# Editing a nanobody against an Asgard DUF3194 protein

The starting design was a 122-residue nanobody, modelled against a DUF3194 domain-containing protein from the Asgard group.

Target sequence: MNTMARVTEIGLPQLTEEDIERLTEQCEEEITRFIFQMVPQKSIAELNVVCTLDLSDVLTLDVDLDITQKYDTGHSLDEILEQAAAHGQDWLERRLMEMKNK

Starting nanobody: QVQLQESGGGLVQAGGSLRLSCAASGTFLFVLLTGWYRQAPGKERELVAGIDRDGGLNYADSVKGRFTISRDNAKNTVYLQMNSLKPEDTAVYYCAVELPRADGGGGTKDYWGQGTQVTVSS

Here is the predicted structure of the unmutated complex.
Amino acid sequence: MNTMARVTEIGLPQLTEEDIERLTEQCEEEITRFIFQMVPQKSIAELNVVCTLDLSDVLTLDVDLDITQKYDTGHSLDEILEQAAAHGQDWLERRLMEMKNK
Amino acid sequence: QVQLQESGGGLVQAGGSLRLSCAASGTFLFVLLTGWYRQAPGKERELVAGIDRDGGLNYADSVKGRFTISRDNAKNTVYLQMNSLKPEDTAVYYCAVELPRADGGGGTKDYWGQGTQVTVSS
């Protein structure tokens, strides 16, 4: 299996601080949009979506999500938040790959 | 700085089971390979089980059918379920991830946990 050759082709784009700020805001927006598709917006009392994208010798993402409902809608909020965080990560990786190809 | 922490190792009799956990303190992006490696005294470190970027699973021949790797992305945790353990499985088990470098240097970087001892007695 020649996994190493395929791996070295995936390289990341060079990112400025402005890129980091913009991508972070966009990731938060994508996560928020995902949550609104899964949870009735009228039922939401509080929603906090914070992404931290850290650029060092590697790239890491921290997603901090918190949601409170005014009334129970039968949704599993913990599972939805887990899916929302995963969605944000997938979206960000795809966006970064699009930047690399340009 | 993201760190990897293994747990779940210990002493077990042959035929027994253990589940190893590897928790990351944050989320690495573009992980190319997440895996469990092991190193017995006097031997080279070997990949035991891995998950590649496309979700493909890879196992060493010596553990196929006995070990199962799984991942919980929401908890930033990867697991190794080890069943039907044999004395030959005795080793220090390491969690590792392979990532592309993001600092413009090219190539990849490996992050390793500190290891957890698994000892299987006869």

All structures and binding outcomes here were computed rather than measured. Numbering runs sequentially along each chain, without an antibody scheme.

The nanobody's first binding loop, CDR1, lay along a target strand, where its Thr27 and Leu29 made backbone hydrogen bonds with target Leu61 and Leu59. Binder Phe30 rested against target Leu12, Glu93, Leu96 and Met97. From CDR2, Arg53 and Asp54 formed salt bridges with target Glu93 and Arg6, while CDR3 gathered around target Asp57 and Val58 and reached Met4 and Leu12.

Each round edited the working design, meaning the best one so far.

## Round 1: F30I/R101G

According to the prediction, F30I/R101G bound worse than the starting design, which was retained. Binder Phe30 had covered a largely nonpolar patch, whereas Arg101 only grazed target Leu12 and Asp57. The variant could not be placed reliably. Losing the aromatic ring was a plausible cause, but glycine could also have loosened CDR3.

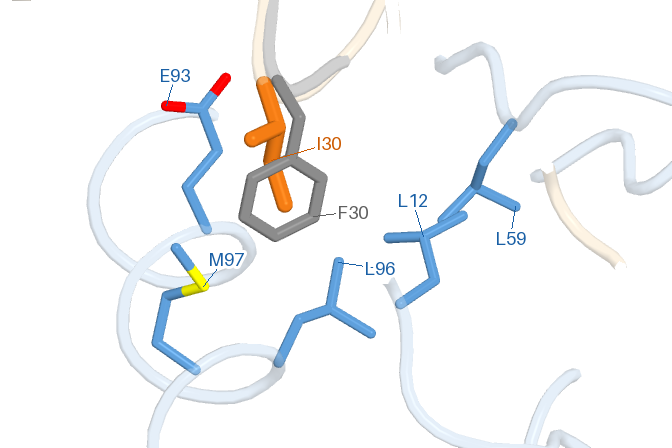
F30I, with the old side chain in gray, the new one in orange, and target Leu12, Leu59, Glu93, Leu96 and Met97 in blue. Only one of the repeated predictions is pictured each time, with dashes for its possible hydrogen bonds; the text counts only contacts that most of the models share.

## Round 2: P100L

P100L was flagged for a large predicted affinity gain and became the working design. In CDR3, proline had contacted only target Leu12. Leucine kept that contact and reached Met4, Val7 and Thr8 on the target's first helix, probably burying more nonpolar surface. Binder Phe30 and Arg53 also gained contact with target Met4, although Asp54 lost its salt bridge to the target.

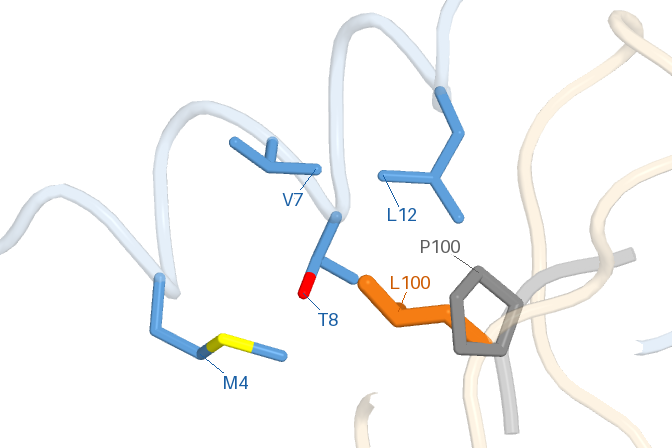
P100L beside target Met4, Val7, Thr8 and Leu12.

## Round 3: L29I/F30V

Predicted affinity after L29I/F30V was sharply reduced, and the pair was dropped. Binder Leu29 had nestled between the target's strand (Leu59, Leu61) and helix (Gln89, Leu92, Glu93), with Phe30 next along CDR1. No dependable binding arrangement emerged for the variant. Both replacements branch close to the backbone, so they may have lacked the necessary shape and reach despite being hydrophobic.

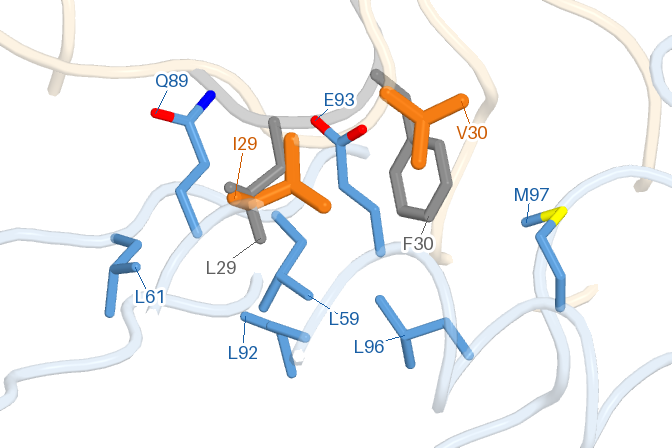
L29I/F30V with target Leu59, Leu61, Gln89, Leu92, Glu93, Leu96 and Met97.

## Round 4: T27Y

With T27Y, modelled binding improved, and the edit was carried forward. Threonine had offered just its backbone hydrogen bond to target Leu61. Tyrosine preserved it, laid its ring against target Val63, Ala85, Ala86 and Gln89, and hydrogen-bonded to the Ala86 backbone. The small alanines likely left room for a broad ring. Binder Lys75 also gained a salt bridge with target Glu82.

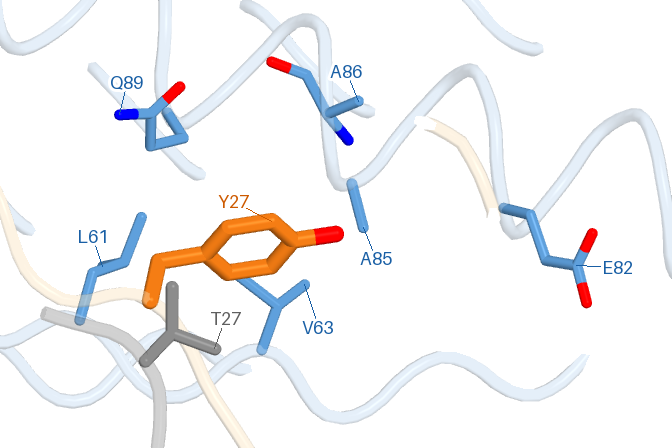
T27Y near target Leu61, Val63, Glu82, Ala85, Ala86 and Gln89.

## Round 5: G106Q

Next to the working design, G106Q was predicted to bind about equally well, and it was not kept. This CDR3 glycine had no stable target contact, and glutamine merely brushed target Glu9, apparently too peripheral to matter. Binder Arg101 lost a recently acquired salt bridge to target Asp57 without evident cost.

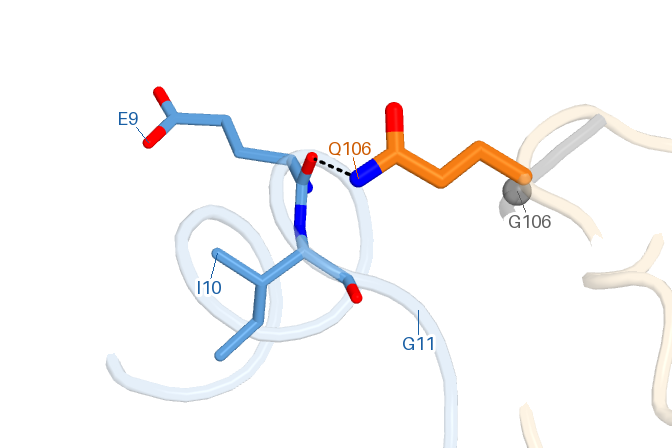
G106Q alongside target Glu9, Ile10 and Gly11.

## Round 6: R101H

Engineering in R101H made the nanobody a looser predicted partner, so arginine stayed. In CDR3, its salt bridge with target Asp57 gave way to a histidine hydrogen bond to that residue's backbone. A shorter, mostly neutral side chain may have suited this acidic spot less well. The bridge alone was an incomplete explanation, having vanished harmlessly in the previous round.

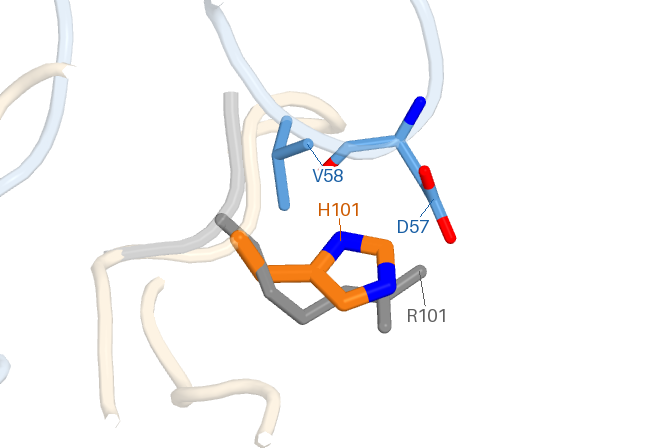
R101H next to target Asp57 and Val58.

## Round 7: G26N/R53K

The prediction had G26N/R53K binding worse than the working design, and neither edit was kept. In CDR1, asparagine made fuller contact with target Asp62 than glycine had. In CDR2, lysine lost arginine's salt bridge to target Glu93 and scarcely reached Met4. Arginine's longer reach and broad charged tip may have mattered, though the two edits were not separated.

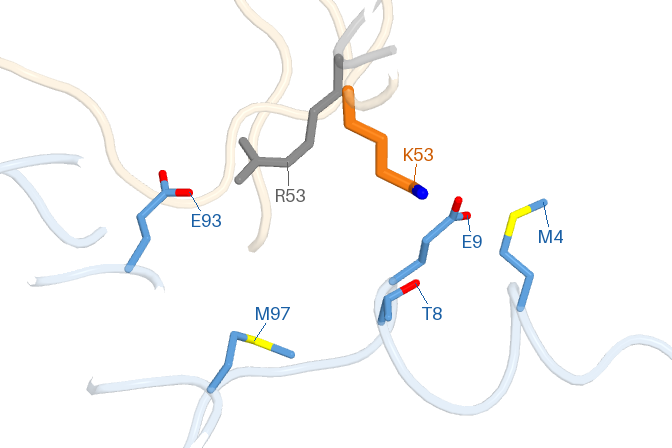
R53K with target Met4, Thr8, Glu9, Glu93 and Met97.

## Round 8: A102I

A102I was flagged for a predicted affinity loss and set aside. This CDR3 alanine had touched target Val58 and shared a backbone hydrogen bond with Asp57. Isoleucine retained both and added target Leu12, Leu55 and Leu59. The contacts did not explain the loss, though the extra bulk might have strained the loop.

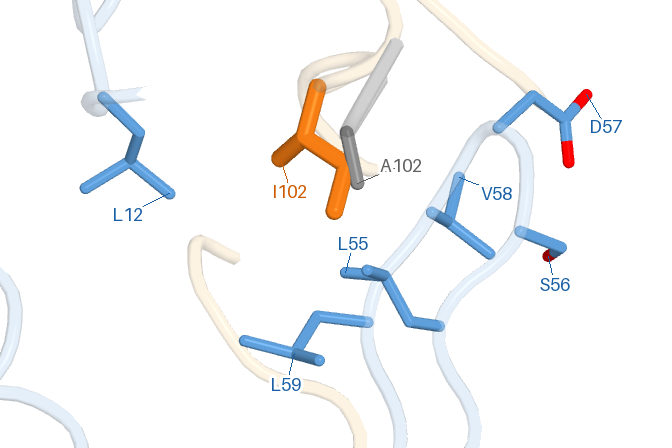
A102I among target Leu12, Leu55, Ser56, Asp57, Val58 and Leu59.

## Round 9: L29E

Computed affinity after L29E fell steeply, so leucine remained. It had occupied a largely hydrophobic site involving target Leu59 and Leu92, with Glu93 alongside. The variant's position on the target was uncertain. Glutamate would presumably have paid twice in that site, by burying a charge and by approaching another acid.

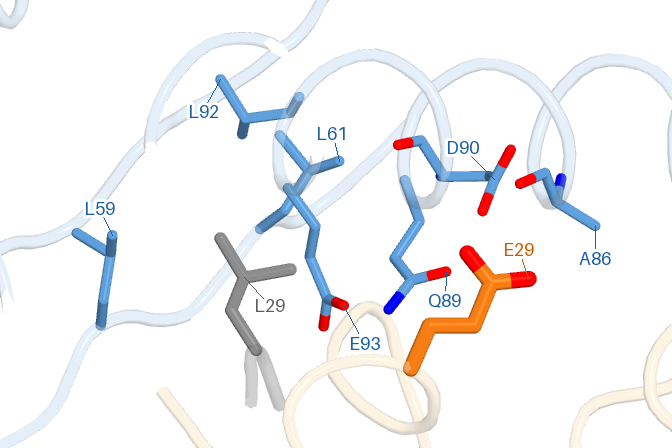
L29E laid onto the earlier design's pose, with target Leu59, Leu61, Gln89, Asp90, Leu92 and Glu93.

## Round 10: L99V/Y111F

With L99V/Y111F, predicted binding improved, and both edits joined the working design. Both CDR3 positions contacted target Val58 before and after. Binder Phe28 gained contact with that valine and a backbone hydrogen bond to target Gln89, while binder Arg101 lost its salt bridge. Slightly smaller side chains may have let the loops settle better, but neither edit could be credited alone.

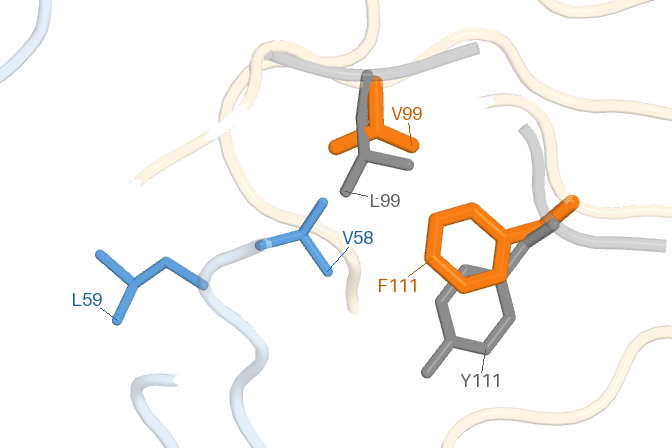
L99V/Y111F beside target Val58 and Leu59.

## Round 11: V31N

Compared with the working design, V31N bound about equally well in the model and was left out. This CDR1 valine had only skimmed target Met4 and Glu93, and asparagine skimmed Glu93 alone. Binder Phe28 lost its two new interactions, yet the polar substitution was tolerated, probably because the side chain contributed little to the interface.

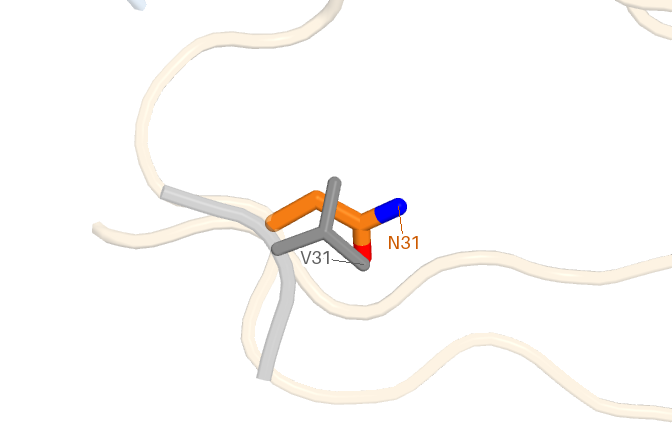
V31N, with no target residue close enough to be drawn.

## Round 12: Y27T

Putting Y27T into the nanobody made it a looser predicted partner, so tyrosine was retained. The backbone bond to target Leu61 survived, but the ring's contacts with Val63, Ala85, Ala86 and Gln89 disappeared, as did the bridge from binder Lys75 to target Glu82. This reversal of round 4 supported the value of covering that patch.

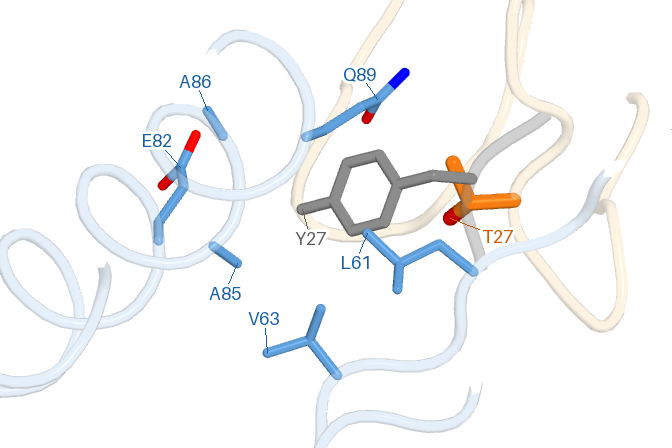
Y27T near target Leu61, Val63, Glu82, Ala85, Ala86 and Gln89.

## Round 13: F28I/L29N

According to the prediction, F28I/L29N bound far worse than the working design, and it was discarded. Binder Ile28 lost phenylalanine's contacts with target Val58 and Thr60. Binder Asn29 kept the backbone bond to target Leu59 and added another hydrogen bond there, but let go of Gln89 and Leu92. The extra bond apparently could not repay the packing lost across both positions.

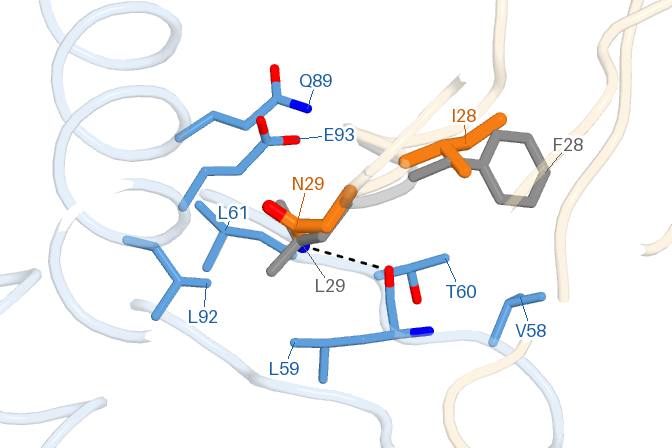
F28I/L29N with target Val58, Leu59, Thr60, Leu61, Gln89, Leu92 and Glu93.

## Round 14: L29Y/F30W

L29Y/F30W drew a flag for lower predicted affinity and was not adopted. Binder Tyr29 reached additional target residues, Thr60, Leu61 and Leu96. Binder Trp30 picked up target Pro13 and Leu59 but left Met4, Glu93 and Met97. Meanwhile, binder Tyr27 lost target Val63, Ala85 and Ala86, suggesting that the two larger side chains had disturbed the fit of CDR1.

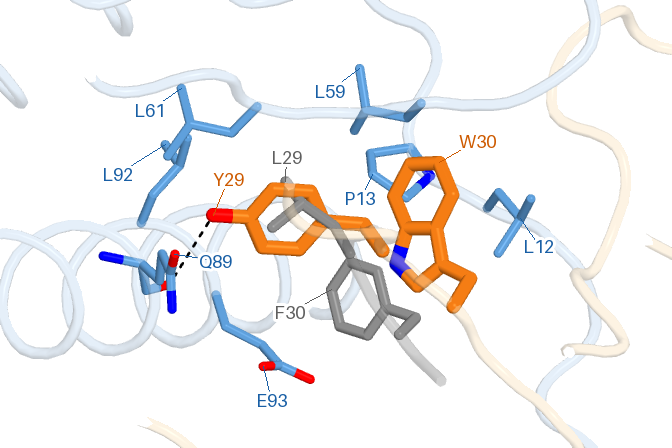
L29Y/F30W among target Leu12, Pro13, Leu59, Leu61, Gln89, Leu92 and Glu93.

## Round 15: D54S

Expected affinity after D54S was essentially unchanged, and aspartate stayed. Serine gave up this CDR2 position's hydrogen bond to target Asn2 and found no lasting replacement. That bond was probably worth little, as is common for polar contacts near a chain end, where water competes readily.

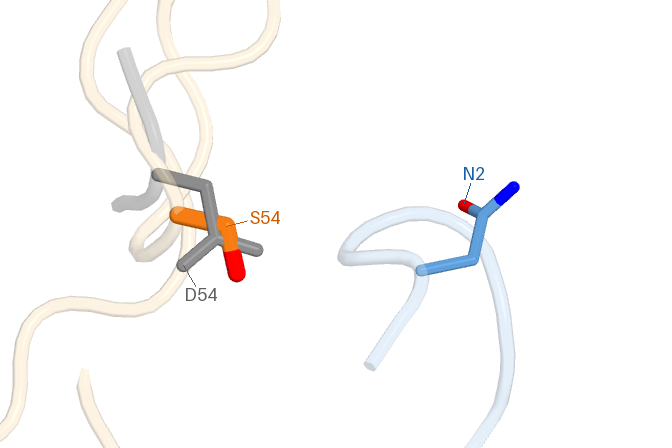
D54S next to target Asn2.

## Round 16: D103S

With D103S, modelled binding held steady, leaving the working design as it was. This CDR3 aspartate had rested against target Asp57, whereas serine only brushed Gly11 and Asp57. Binder Arg101 regained its salt bridge to target Asp57, perhaps because a nearby negative charge was gone, but no clear benefit followed.

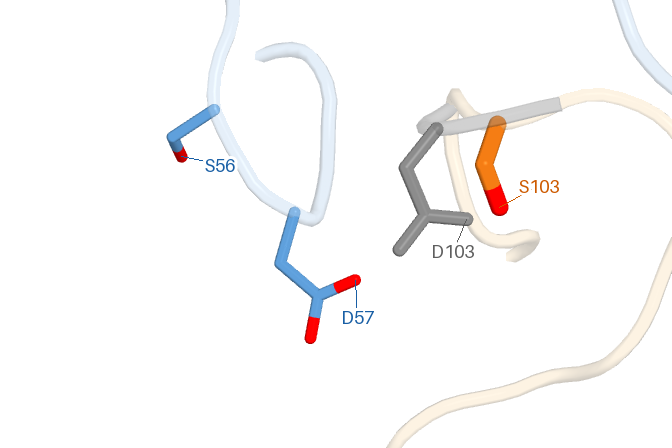
D103S beside target Ser56 and Asp57.

## Round 17: Y27F

Next to the working design, Y27F was predicted to bind about as well, and tyrosine was kept. Phenylalanine preserved the backbone bond and the contacts with target Val63, Ala85, Ala86 and Gln89, and also leaned against Leu61. Together with the threonine comparisons, this suggested that the ring mattered and its hydroxyl was dispensable.

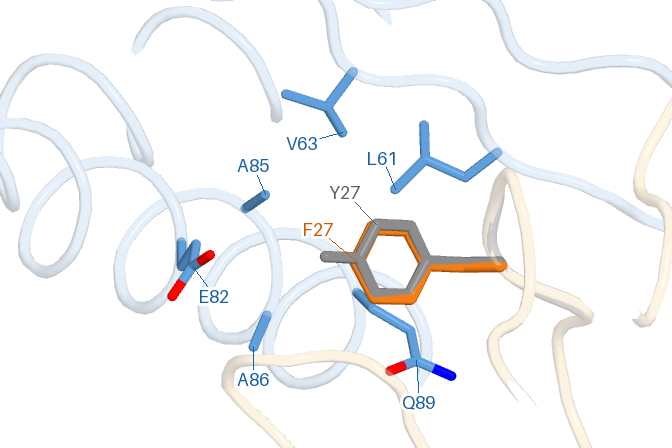
Y27F near target Leu61, Val63, Glu82, Ala85, Ala86 and Gln89.

## Round 18: G26Y/F30M

Building in G26Y/F30M gave the target a looser predicted partner, and the pair was dropped. Binder Tyr26 contacted target Asp62, where glycine had only grazed Leu61. Binder Met30 retained target Leu12, Leu96, Met97 and the backbone hydrogen bond to Glu93, but lost packing against Met4 and Glu93. Losing either the phenylalanine ring or glycine's flexibility could have been responsible.

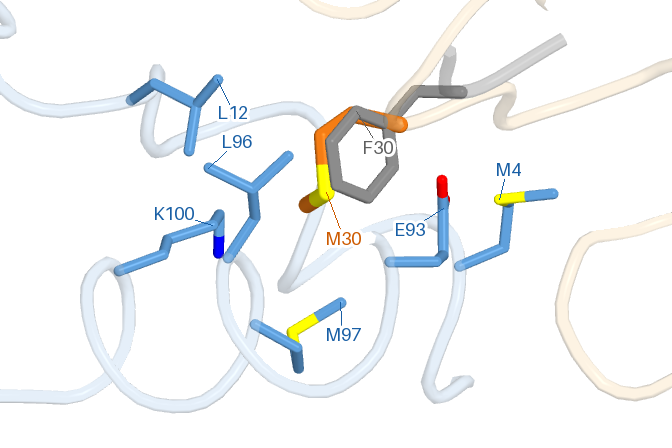
F30M with target Met4, Leu12, Glu93, Leu96, Met97 and Lys100.

## The final design: T27Y/L99V/P100L/Y111F

The best design overall carried T27Y/L99V/P100L/Y111F. It was predicted to bind far better than the start, with a confidently modelled interface.

Final nanobody: QVQLQESGGGLVQAGGSLRLSCAASGYFLFVLLTGWYRQAPGKERELVAGIDRDGGLNYADSVKGRFTISRDNAKNTVYLQMNSLKPEDTAVYYCAVEVLRADGGGGTKDFWGQGTQVTVSS

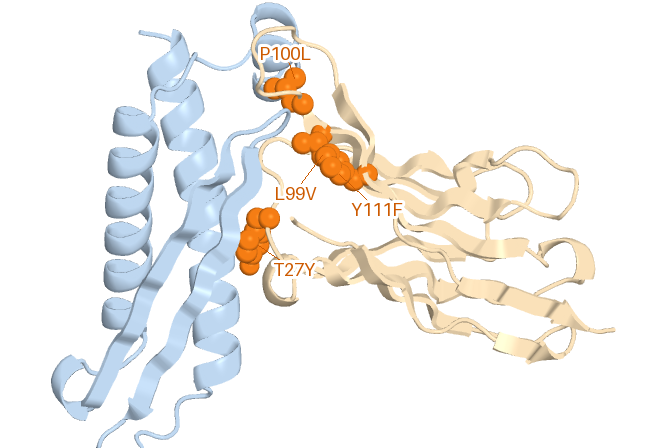
The whole final complex, with the target in pale blue, the binder in pale orange and the side chains that differ from the start as orange spheres.

## What this target wants from a binder

The predictions favored a CDR1 that paired its backbone with target Leu59 and Leu61 while presenting well-fitted hydrophobic side chains. Binder position 27 did best with an aromatic ring, tyrosine or phenylalanine, over target Ala85 and Ala86. Position 29 favored leucine against target Leu59 and Leu92. Binder Phe28, Phe30 and Gly26 looked worth preserving, although they were only ever changed alongside another edit.

In CDR3, leucine at position 100 gave the largest predicted gain, spanning target Val7, Thr8 and Leu12. Binder Val99 and Phe111 were favored as a pair around target Val58, with alanine preferred to isoleucine at 102 and arginine to histidine at 101. In CDR2, Arg53 appeared useful opposite target Glu93, again on the evidence of a paired edit.

The predictions argued against a negative charge at binder position 29, and against CDR1 combinations that made its central residues smaller, more polar or bulkier. Polar substitutions at binder positions 31, 54, 103 and 106 changed little. Extra contacts alone were no guarantee: the favored designs covered more nonpolar surface while leaving the loops' main anchors in place.